Client: My target is L-rhamnose mutarotase from Alphaproteobacteria. The site is a largely helical surface with adjoining loops, and the binder is an antibody Fv.

Target: MGDLGLHVSGFVLRVRPGKTEEYKRRHAEIWPEMLRALRASGVVSYDIFLNEPNRMVFGHLFRRHALDPNVPEDPVIIRWRGYMADVLEMAGDQPLREPLEHVFHMEFDTGVHPDAVRDA

Starting design: VH: QVQLVESGGGLVKPGGSLRLSCAASGFTFSKNPMNWVRQAPGKGLEWVGRIFNKTLSYTTDHAAPVKGRFAISRDDSENTLYLQMNSLKTEDTAVYYCTTYLLIITEDDIRYTAVWGQGTMVTVSS VL: DIQMTQSPSSLSASVGDRVTITCRAGQSIFGTLNWYQQKPGKAPKLLIYAASDLVSGVPSRFSGSGSGTDFTLTISSLQREDFATYYCQQWFEGRSFGGGTKVEIK

Predicted structure:
């Protein structure tokens, strides 16, 4: 993972009481411009897991490169943050975000891609 | 090809009930939220309601004028969306459309496209 | 339901004119707004997604702008095929439509 040029991130956000269904609905109708912004920022994959009893969502994503702190945020990200503010617990104008420590990695060589069809 | 086909419209008296169907093909129906939209003759578009997929436990929401009278359901094994209309009123007279959005991801673009059926006419009249 | 006030309700314009249609939401919707074109007897066609994102295959003379509560659809140079009724639709909470704007060619 480290020598493959991929950068892994893990974090936790907290959903406001009574808002877990709305959180899920908004991701089911994710903005295409959010997906374009994520892809442009180098995101390769992104999973979000919900622990509903504790109203926690866990983000797990890979990027092709580390984020450059000197590059301004995409305006779409700022709009998404405002859009989600009534669903997520906030620290000021940002979601209250707890980064997670990466403690284990395992990778097997699969050689199989979902989009690859073996030629006949 | 992606297609939505509504059926079940007709004439019904006020206070009556009617069930509309929407047959879907050409996309993964079970993954997509589905919507009902209506248009009274000579009038504008009015969102009726939507139903989410199994991941969101088929939750629904409705516009205020129909809440409690209309119910949306789906049968993913038959690729069919339903609208059960009860306690019908003359103001429910409209063409009813089913519609959805498909997320299209290519190397060059990421976008939604909208899919609409042809509509089915419901007339509520004495 | 979020109230969507669309104006004008109708307008007449000549081919080549710049046409502007507005939509006002009763609360902030952060840009969660679509624009549709509907011709008589046809299902609506999506033109603009999320306030400003032009749908593929839609002519570049169409553009959308705005955020928060005030949104605009602009047709920079009206063509004969643009005779239609135009609707905004919010999707912040529910999916309510504006009342529509009928564009008539002089």
């Amino acid at each position: 993972m480290g020598d493959l040029g991929l950068h892994v991130s893990g974090f936790v956000l907290r959903v406001r009481p009574g808002k877990t269904e709305e959180y899920k609905r908004r991701h089911a109708e994710i903005w295409p411009e959010m997906l374009r912004a994520l892809r442009a920022s180098g995101v390769v994959s992104y999973d979000i897991f919900l622990n509903e009893p504790n109203r926690m969502v866990f983000g797990h994503l890979f990027r092709r490169h580390a984020l450059d702190p000197n590059v301004p945020e995409d305006p779409v990200i700022i709009r998404w943050r405002g859009y989600m503010a009534d669903v997520l617990e906030m620290a000021g104008d940002q979601p209250l975000r707890e980064p997670l420590e990466h403690v284990f990695h395992m990778e097997f060589d699969t050689g199989v891609h979902p989009d690859a069809v073996r030629d006949a | 090809q992606v297609q939505l086909v509504e059926s079940g419209g007709g004439l019904v008296k006020p206070g009556g009930s009617l069930r509309l169907s929407c047959a879907a093909s050409g996309f993964t129906f079970s993954k997509n939220p589905m919507n009902w939209v209506r248009q009274a003759p000579g009038k504008g578009l009015e969102w009726v309601g939507r139903i989410f997929n199994k991941t969101l436990s088929y939750t629904t929401d409705h516009a205020a004028p129909v809440k409690g009278r209309f119910a949306i359901s789906r049968d993913d094994s038959e690729n069919t969306l339903y609208l059960q209309m009860n306690s019908l009123k003359t103001e429910d007279t409209a063409v009813y459309y089913c519609t959805t959005y498909l997320l299209i991801i290519t190397e060059d673009d990421i976008r939604y496209t909208a899919v609409w059926g042809q509509g089915t006419m419901v007339t509520v009249s004495s | 339901d979020i109230q969507m006030t669309q104006s004008p309700s109708s307008l007449s314009a000549s081919v080549g004119d710049r046409v502007t249609i507005t939509c006002r939401a009763g609360q902030s919707i952060f840009g969660t707004l679509n624009w549709y074109q509907q011709k008589p007897g046809k299902a609506p066609k999506l033109l603009i997604y999320a306030a400003s994102d032009l749908v593929s295959g839609v002519p570049s003379r169409f553009s959308g702008s705005g955020s928060g509560t005030d949104f605009t659809l602009t047709i920079s140079s009206l063509q004969r095929e643009d005779f239609a009724t135009y609707y905004c639709q919010q999707w912040f909470e529910g999916r309510s439509f504006g009342g529509g704007t009928k564009v008539e060619i002089k």

Consultant: All structures and binding effects here are predictions, not experimental findings. H: and L: mark the antibody's heavy and light chains, and unprefixed residues belong to the target. Numbering runs sequentially along each chain.

Client: H:Ile110 in CDR-H3 rests against Pro32, Leu35, Arg36 and Arg39, with a backbone hydrogen bond to Arg36. Suppose someone swaps in H:Ile110Asp. Is that an upgrade?

Consultant: No, a large predicted downgrade, so the starting design remains our reference, the best so far. No reliable pose emerges. Aspartate probably cannot replace isoleucine's nonpolar packing, even with arginines nearby.

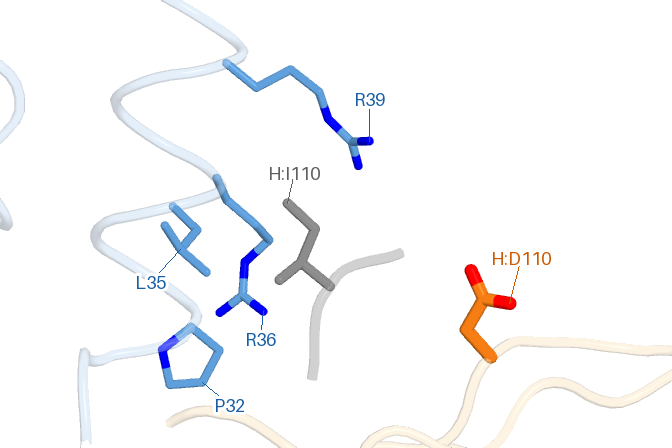
H:Ile110Asp is overlaid on the reference pose beside Pro32, Leu35, Arg36 and Arg39, with the old side chain gray, the new orange and target residues blue. The close-ups each come from a single predicted structure, whose polar contacts are dashed; only those that persist from model to model count as bonds in the text.

Client: H:Phe52 in CDR-H2 lies against Arg25. Does H:Phe52Leu enhance binding?

Consultant: No, it reduces predicted binding and leaves the pose uncertain. A flat ring may suit arginine better than branched leucine does.

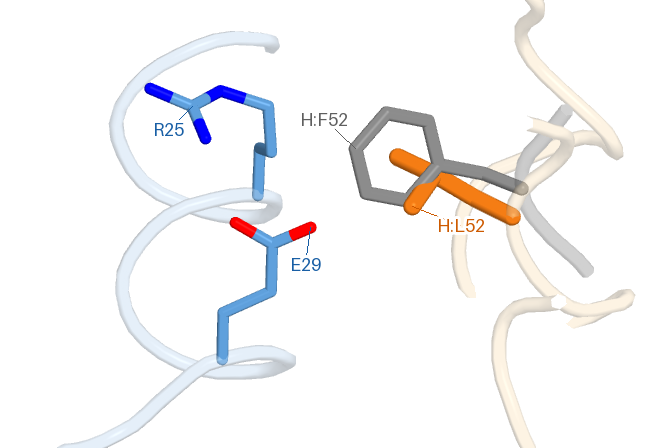
H:Phe52Leu is shown with Arg25 and Glu29.

Client: H:Tyr112 touches Pro32 and hydrogen-bonds to Ile30's backbone, while L:Arg95 forms a salt bridge with Glu29. Is H:Tyr112Asp with L:Arg95Asn stronger or weaker than the reference?

Consultant: Weaker, as modelled, with no dependable pose. Removing a salt bridge and adding an acid near Glu29 could both hurt, but their effects cannot be separated.

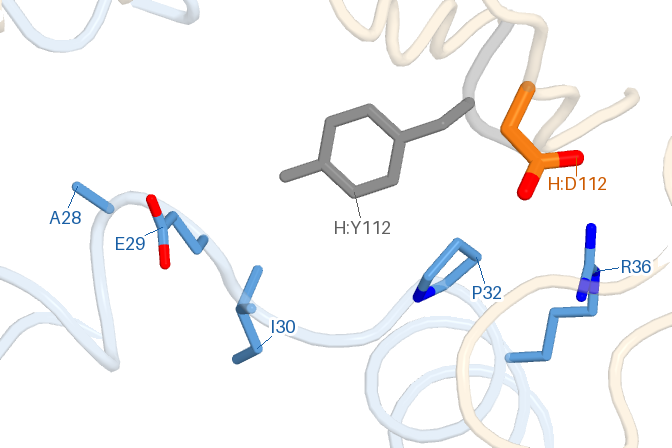
H:Tyr112Asp is shown with Glu29, Ile30 and Pro32.

Client: H:Arg50 also pairs with Glu29. Does the H:Arg50Tyr variant bind less or more avidly?

Consultant: About equally, by prediction, so the reference stands. Tyrosine only grazes Arg25, and L:Thr32 loses contact with Trp31. This salt bridge seems dispensable, perhaps because L:Arg95 supplies another.

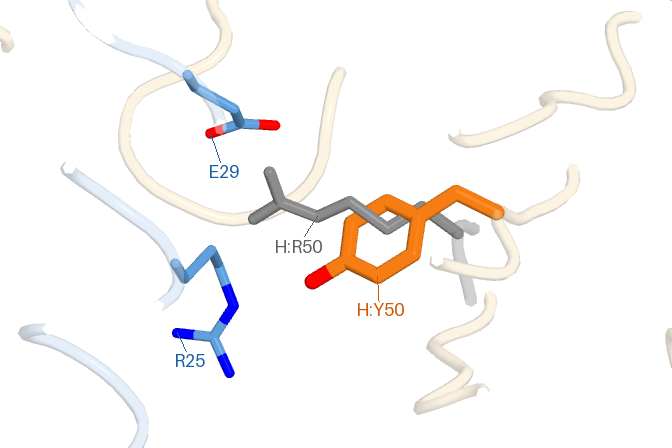
H:Arg50Tyr appears beside Arg25 and Glu29.

Client: Suppose H:Tyr112Arg replaces the tyrosine that meets Ile30 and Pro32. Is that an upgrade?

Consultant: Yes, a predicted upgrade, and the new reference. Arginine keeps both contacts and adds packing against Glu29, while L:Asp53 no longer sits close to the like-charged Glu33. A long, positive side chain plausibly suits this acidic neighborhood.

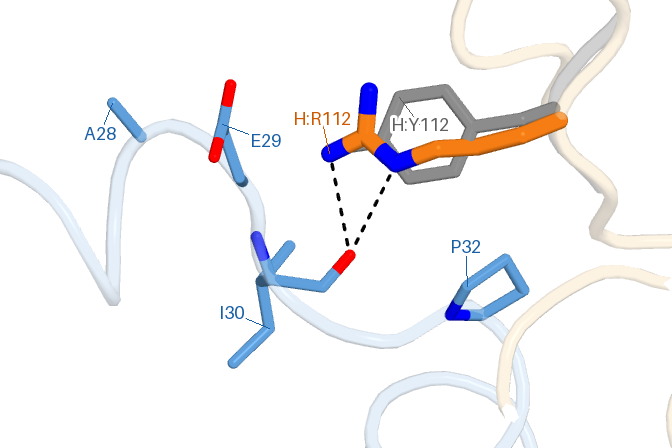
H:Tyr112Arg appears with Glu29, Ile30 and Pro32.

Client: H:Leu56 in CDR-H2 leans on Lys24 and Arg25. Does H:Leu56Ile enhance binding?

Consultant: Yes, it enhances computed binding and is carried forward. Isoleucine touches the same residues, H:Phe52 gains contact with Glu29, and H:Glu107 loses a backbone hydrogen bond to Arg39. The different branching may seat the loop better, though the contacts give no clear explanation.

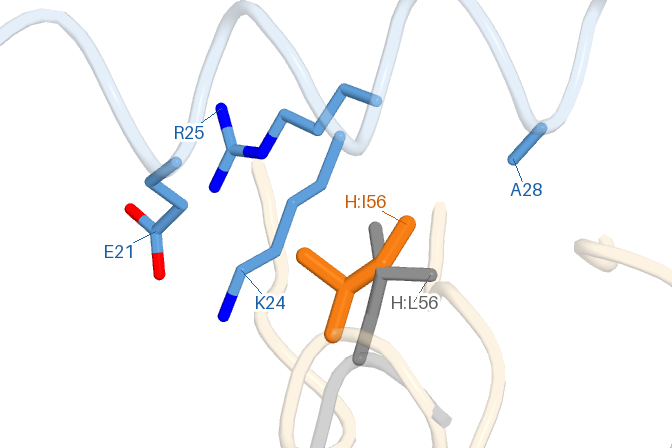
H:Leu56Ile is drawn with Lys24 and Arg25.

Client: H:Leu103 touches Leu35, H:Ile110 sits among Pro32, Leu35, Arg36 and Arg39, L:Asp53 pairs with Arg36, and L:Phe92 meets Tyr83. Do H:Leu103Asp, H:Ile110Leu, L:Asp53Gln and L:Phe92Leu together make a stronger or weaker binder?

Consultant: A much weaker one in the prediction, without a trustworthy pose. Charge beside Leu35, altered packing and a missing salt bridge are all plausible causes, and none is isolated.

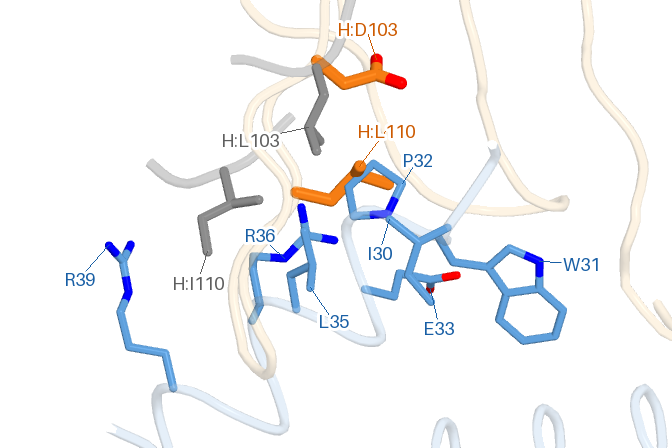
H:Ile110Leu and H:Leu103Asp are overlaid on the reference pose near Pro32, Leu35, Arg36 and Arg39.

Client: H:Phe52 contacts Arg25 and Glu29, and H:Arg112 engages Glu29, Ile30 and Pro32. Does H:Phe52Arg with H:Arg112Ile bind less or more avidly?

Consultant: It is expected to bind far less avidly, and its placement is unresolved. The new arginine might repel Arg25, while isoleucine's side chain cannot hydrogen-bond to Ile30. Either could contribute.

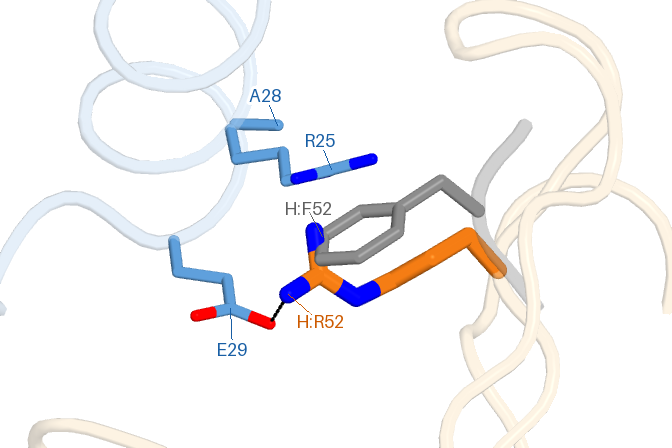
H:Phe52Arg is shown with Arg25, Ala28 and Glu29.

Client: H:Pro33 in CDR-H1 just brushes Ala28 and Glu29. Would swapping in H:Pro33Ser be an upgrade?

Consultant: No, the prediction is more of a wash, so proline stays. Serine only skims Glu29, apparently trading one marginal contact for another.

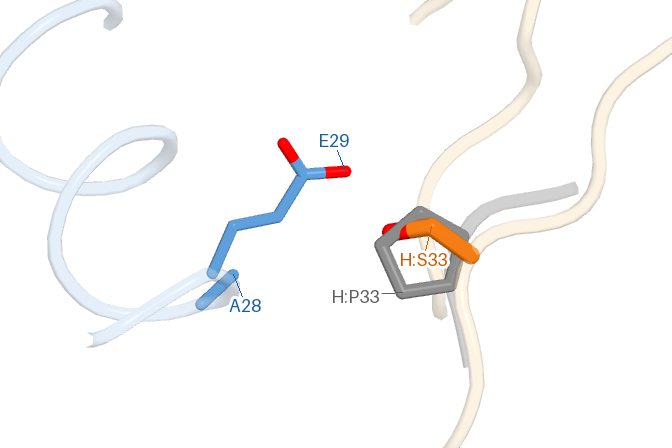
H:Pro33Ser appears beside Ala28 and Glu29.

Client: H:Ile110 nestles against Pro32, Leu35, Arg36 and Arg39, and H:Arg112 against Glu29, Ile30 and Pro32. Does H:Ile110Val with H:Arg112Trp enhance binding?

Consultant: No, it sharply reduces predicted binding, and no convincing pose emerges. Valine may underfill its patch, or bulky, uncharged tryptophan may fit poorly beside Glu29.

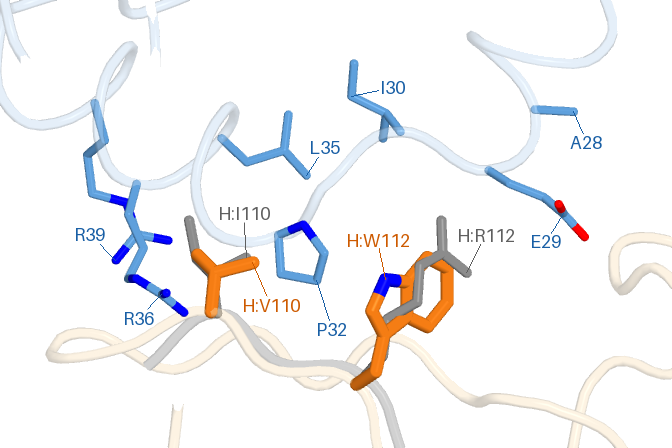
H:Ile110Val and H:Arg112Trp are drawn with Glu29, Ile30, Pro32, Leu35, Arg36 and Arg39.

Client: H:Arg111 has only glancing contact with Pro32 and Arg36. Is the H:Arg111Tyr variant stronger or weaker?

Consultant: Stronger, as modelled, and it becomes the reference. Tyrosine merely brushes Pro32, so new contacts do not explain the gain. Removing a positive charge near Arg36 may ease repulsion.

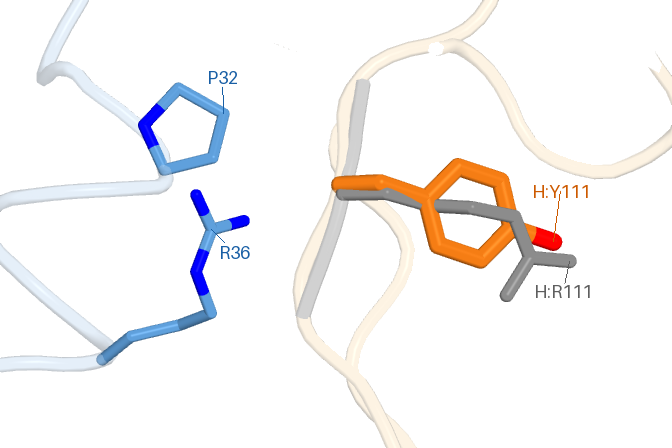
H:Arg111Tyr is shown with Pro32 and Arg36.

Client: L:Phe92 in CDR-L3 rests on Tyr83. Does L:Phe92Tyr bind less or more avidly?

Consultant: About equally in the prediction, so it is not adopted. Tyrosine keeps that packing and adds a hydrogen bond to Asp86, which may only repay the cost of displacing water.

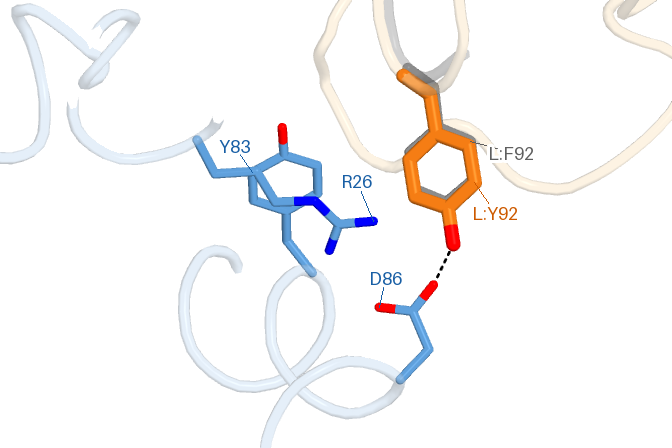
L:Phe92Tyr appears with Arg26, Tyr83 and Asp86.

Client: H:Ile105 in CDR-H3 lightly touches Leu35 and Arg39. Suppose someone swaps in H:Ile105Glu. Is that an upgrade?

Consultant: No, a large computed downgrade. Glutamate makes no lasting target contact. Losing such faint contacts hardly explains the drop, so isoleucine may help shape the loop.

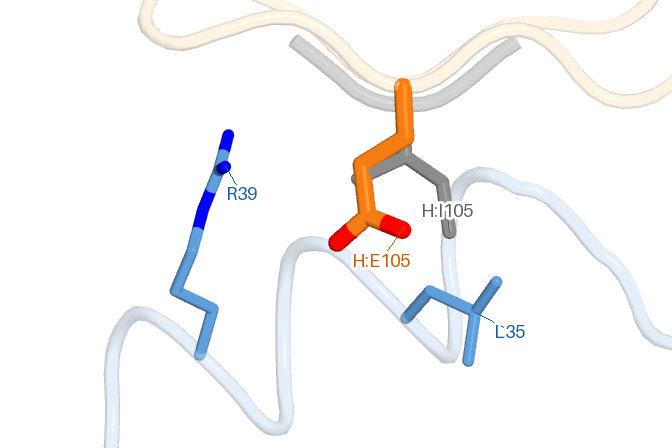
H:Ile105Glu is drawn beside Leu35 and Arg39.

Client: H:Pro33 grazes Glu29 in the reference. Does H:Pro33Lys enhance binding?

Consultant: No, it greatly reduces predicted binding. Lysine and L:Trp91 both gain packing against Glu29, but H:Arg50 ends up near the like-charged Arg25, and L:Thr32 loses Trp31. The long side chain probably crowds this spot and shifts the interface.

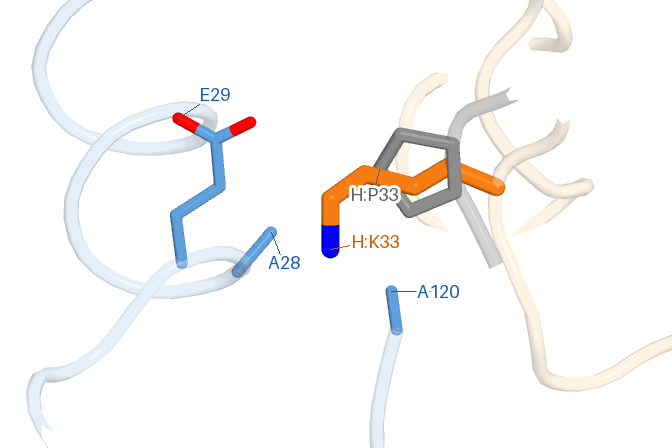
H:Pro33Lys is shown with Ala28, Glu29 and Ala120.

Client: H:Thr113 has no stable target contact, and L:Gly31 in CDR-L1 scarcely reaches Arg79. Is H:Thr113Val with L:Gly31Thr stronger or weaker?

Consultant: Stronger, by prediction, and both substitutions join the reference. L:Thr31 hydrogen-bonds to Arg79, H:Val113 still lacks a steady contact, and L:Thr32 loses its packing against Trp31. The new bond is a plausible cause, but valine could help indirectly.

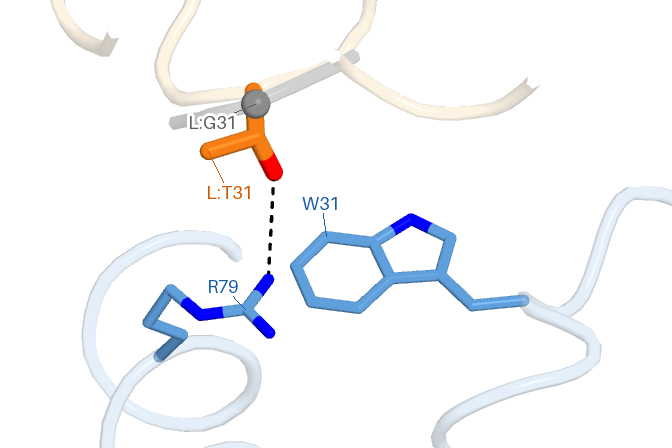
L:Gly31Thr appears with Trp31 and Arg79.

Client: L:Val55 in CDR-L2 makes no persistent contact, and L:Phe92 lies against Tyr83. Does L:Val55Gln with L:Phe92Tyr bind less or more avidly?

Consultant: About equally, as computed, so neither is kept. Glutamine finds no steady partner, and tyrosine again adds a bond to Asp86. L:Thr32 regains Trp31, while L:Asp53 loses contact with Glu33. The extra hydrogen bond again seems to buy little.

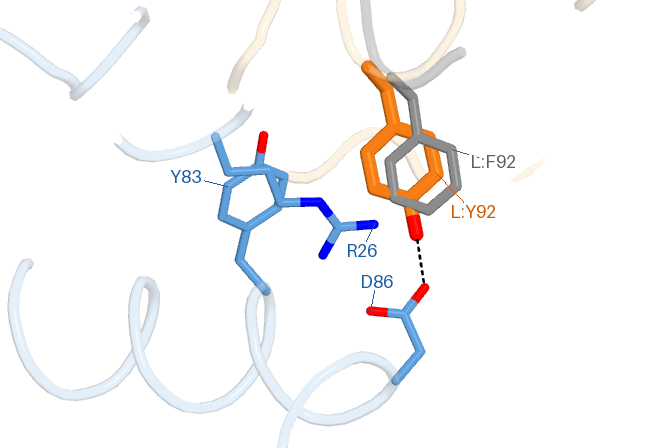
L:Phe92Tyr is drawn with Arg26, Tyr83 and Asp86.

Client: H:Pro33 brushes Ala28 and Glu29, L:Phe30 covers Gly82 and Tyr83, L:Ser52 has no stable contact, and L:Trp91 meets Trp31. Would H:Pro33Ser, L:Phe30Val, L:Ser52Asp and L:Trp91Asn together be an upgrade?

Consultant: Yes, a predicted upgrade, and all are kept. H:Ser33 presses against Glu29 and hydrogen-bonds to it, L:Val30 contacts Arg79 and Tyr83, L:Asn91 grazes Tyr83, and L:Asp52 has no steady partner. Elsewhere, H:Asp109 gains a salt bridge with Arg36, H:Arg50 packs against Glu29 and L:Thr31 against Arg79, while L:Asp53 loses its packing with Glu33.

Smaller light-chain side chains may let the interface settle differently. H:Pro33Ser alone is neutral on an earlier reference, and no single substitution can take the credit.

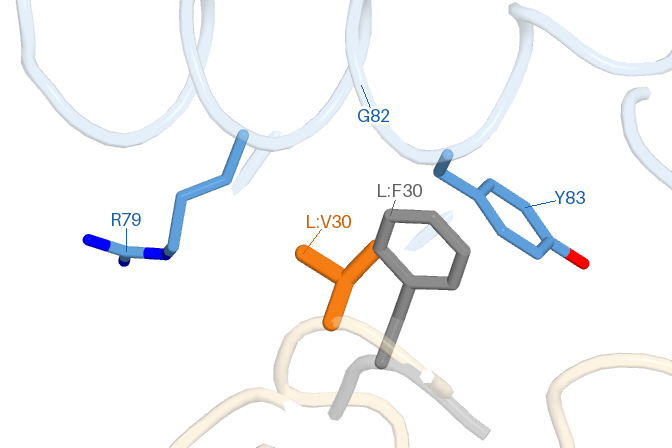
L:Phe30Val is shown with Arg79, Gly82 and Tyr83.

Client: Which design is best overall?

Consultant: That variant, which has a confidently modelled interface and is predicted to bind far better than the start. It carries H:Pro33Ser, H:Leu56Ile, H:Arg111Tyr, H:Tyr112Arg, H:Thr113Val, L:Phe30Val, L:Gly31Thr, L:Ser52Asp and L:Trp91Asn.

Final design: VH: QVQLVESGGGLVKPGGSLRLSCAASGFTFSKNSMNWVRQAPGKGLEWVGRIFNKTISYTTDHAAPVKGRFAISRDDSENTLYLQMNSLKTEDTAVYYCTTYLLIITEDDIYRVAVWGQGTMVTVSS VL: DIQMTQSPSSLSASVGDRVTITCRAGQSIVTTLNWYQQKPGKAPKLLIYAADDLVSGVPSRFSGSGSGTDFTLTISSLQREDFATYYCQQNFEGRSFGGGTKVEIK

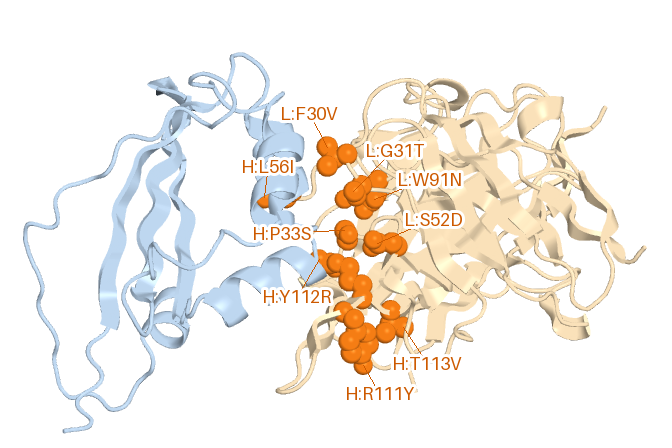
The whole final complex shows the target in pale blue and the binder in pale orange, with side chains that differ from the start as orange spheres.

Client: What does this target want from a binder?

Consultant: The predictions favor nonpolar CDR-H3 side chains around Pro32 and Leu35, with H:Ile110 central and H:Leu103 and H:Ile105 alongside. They prefer tyrosine to arginine at H:111, and arginine at H:112 to reach Glu29 and Ile30's backbone. Glu29 is also met by small, polar H:Ser33 and by L:Arg95 and H:Arg50, though the last appears replaceable.

Near Arg25, they favor aromatic H:Phe52 and branched H:Ile56. Arg79 and Tyr83 are covered by L:Phe92 and the compact L:Val30 and L:Thr31, the latter two supported only in combinations. H:Asp109 and L:Asp53 supply acids for Arg36.

The predictions argue against acids at H:105 or H:110, lysine at H:33 and leucine at H:52. A nearby opposite charge is not enough to justify a substitution, because the side chain must also fit.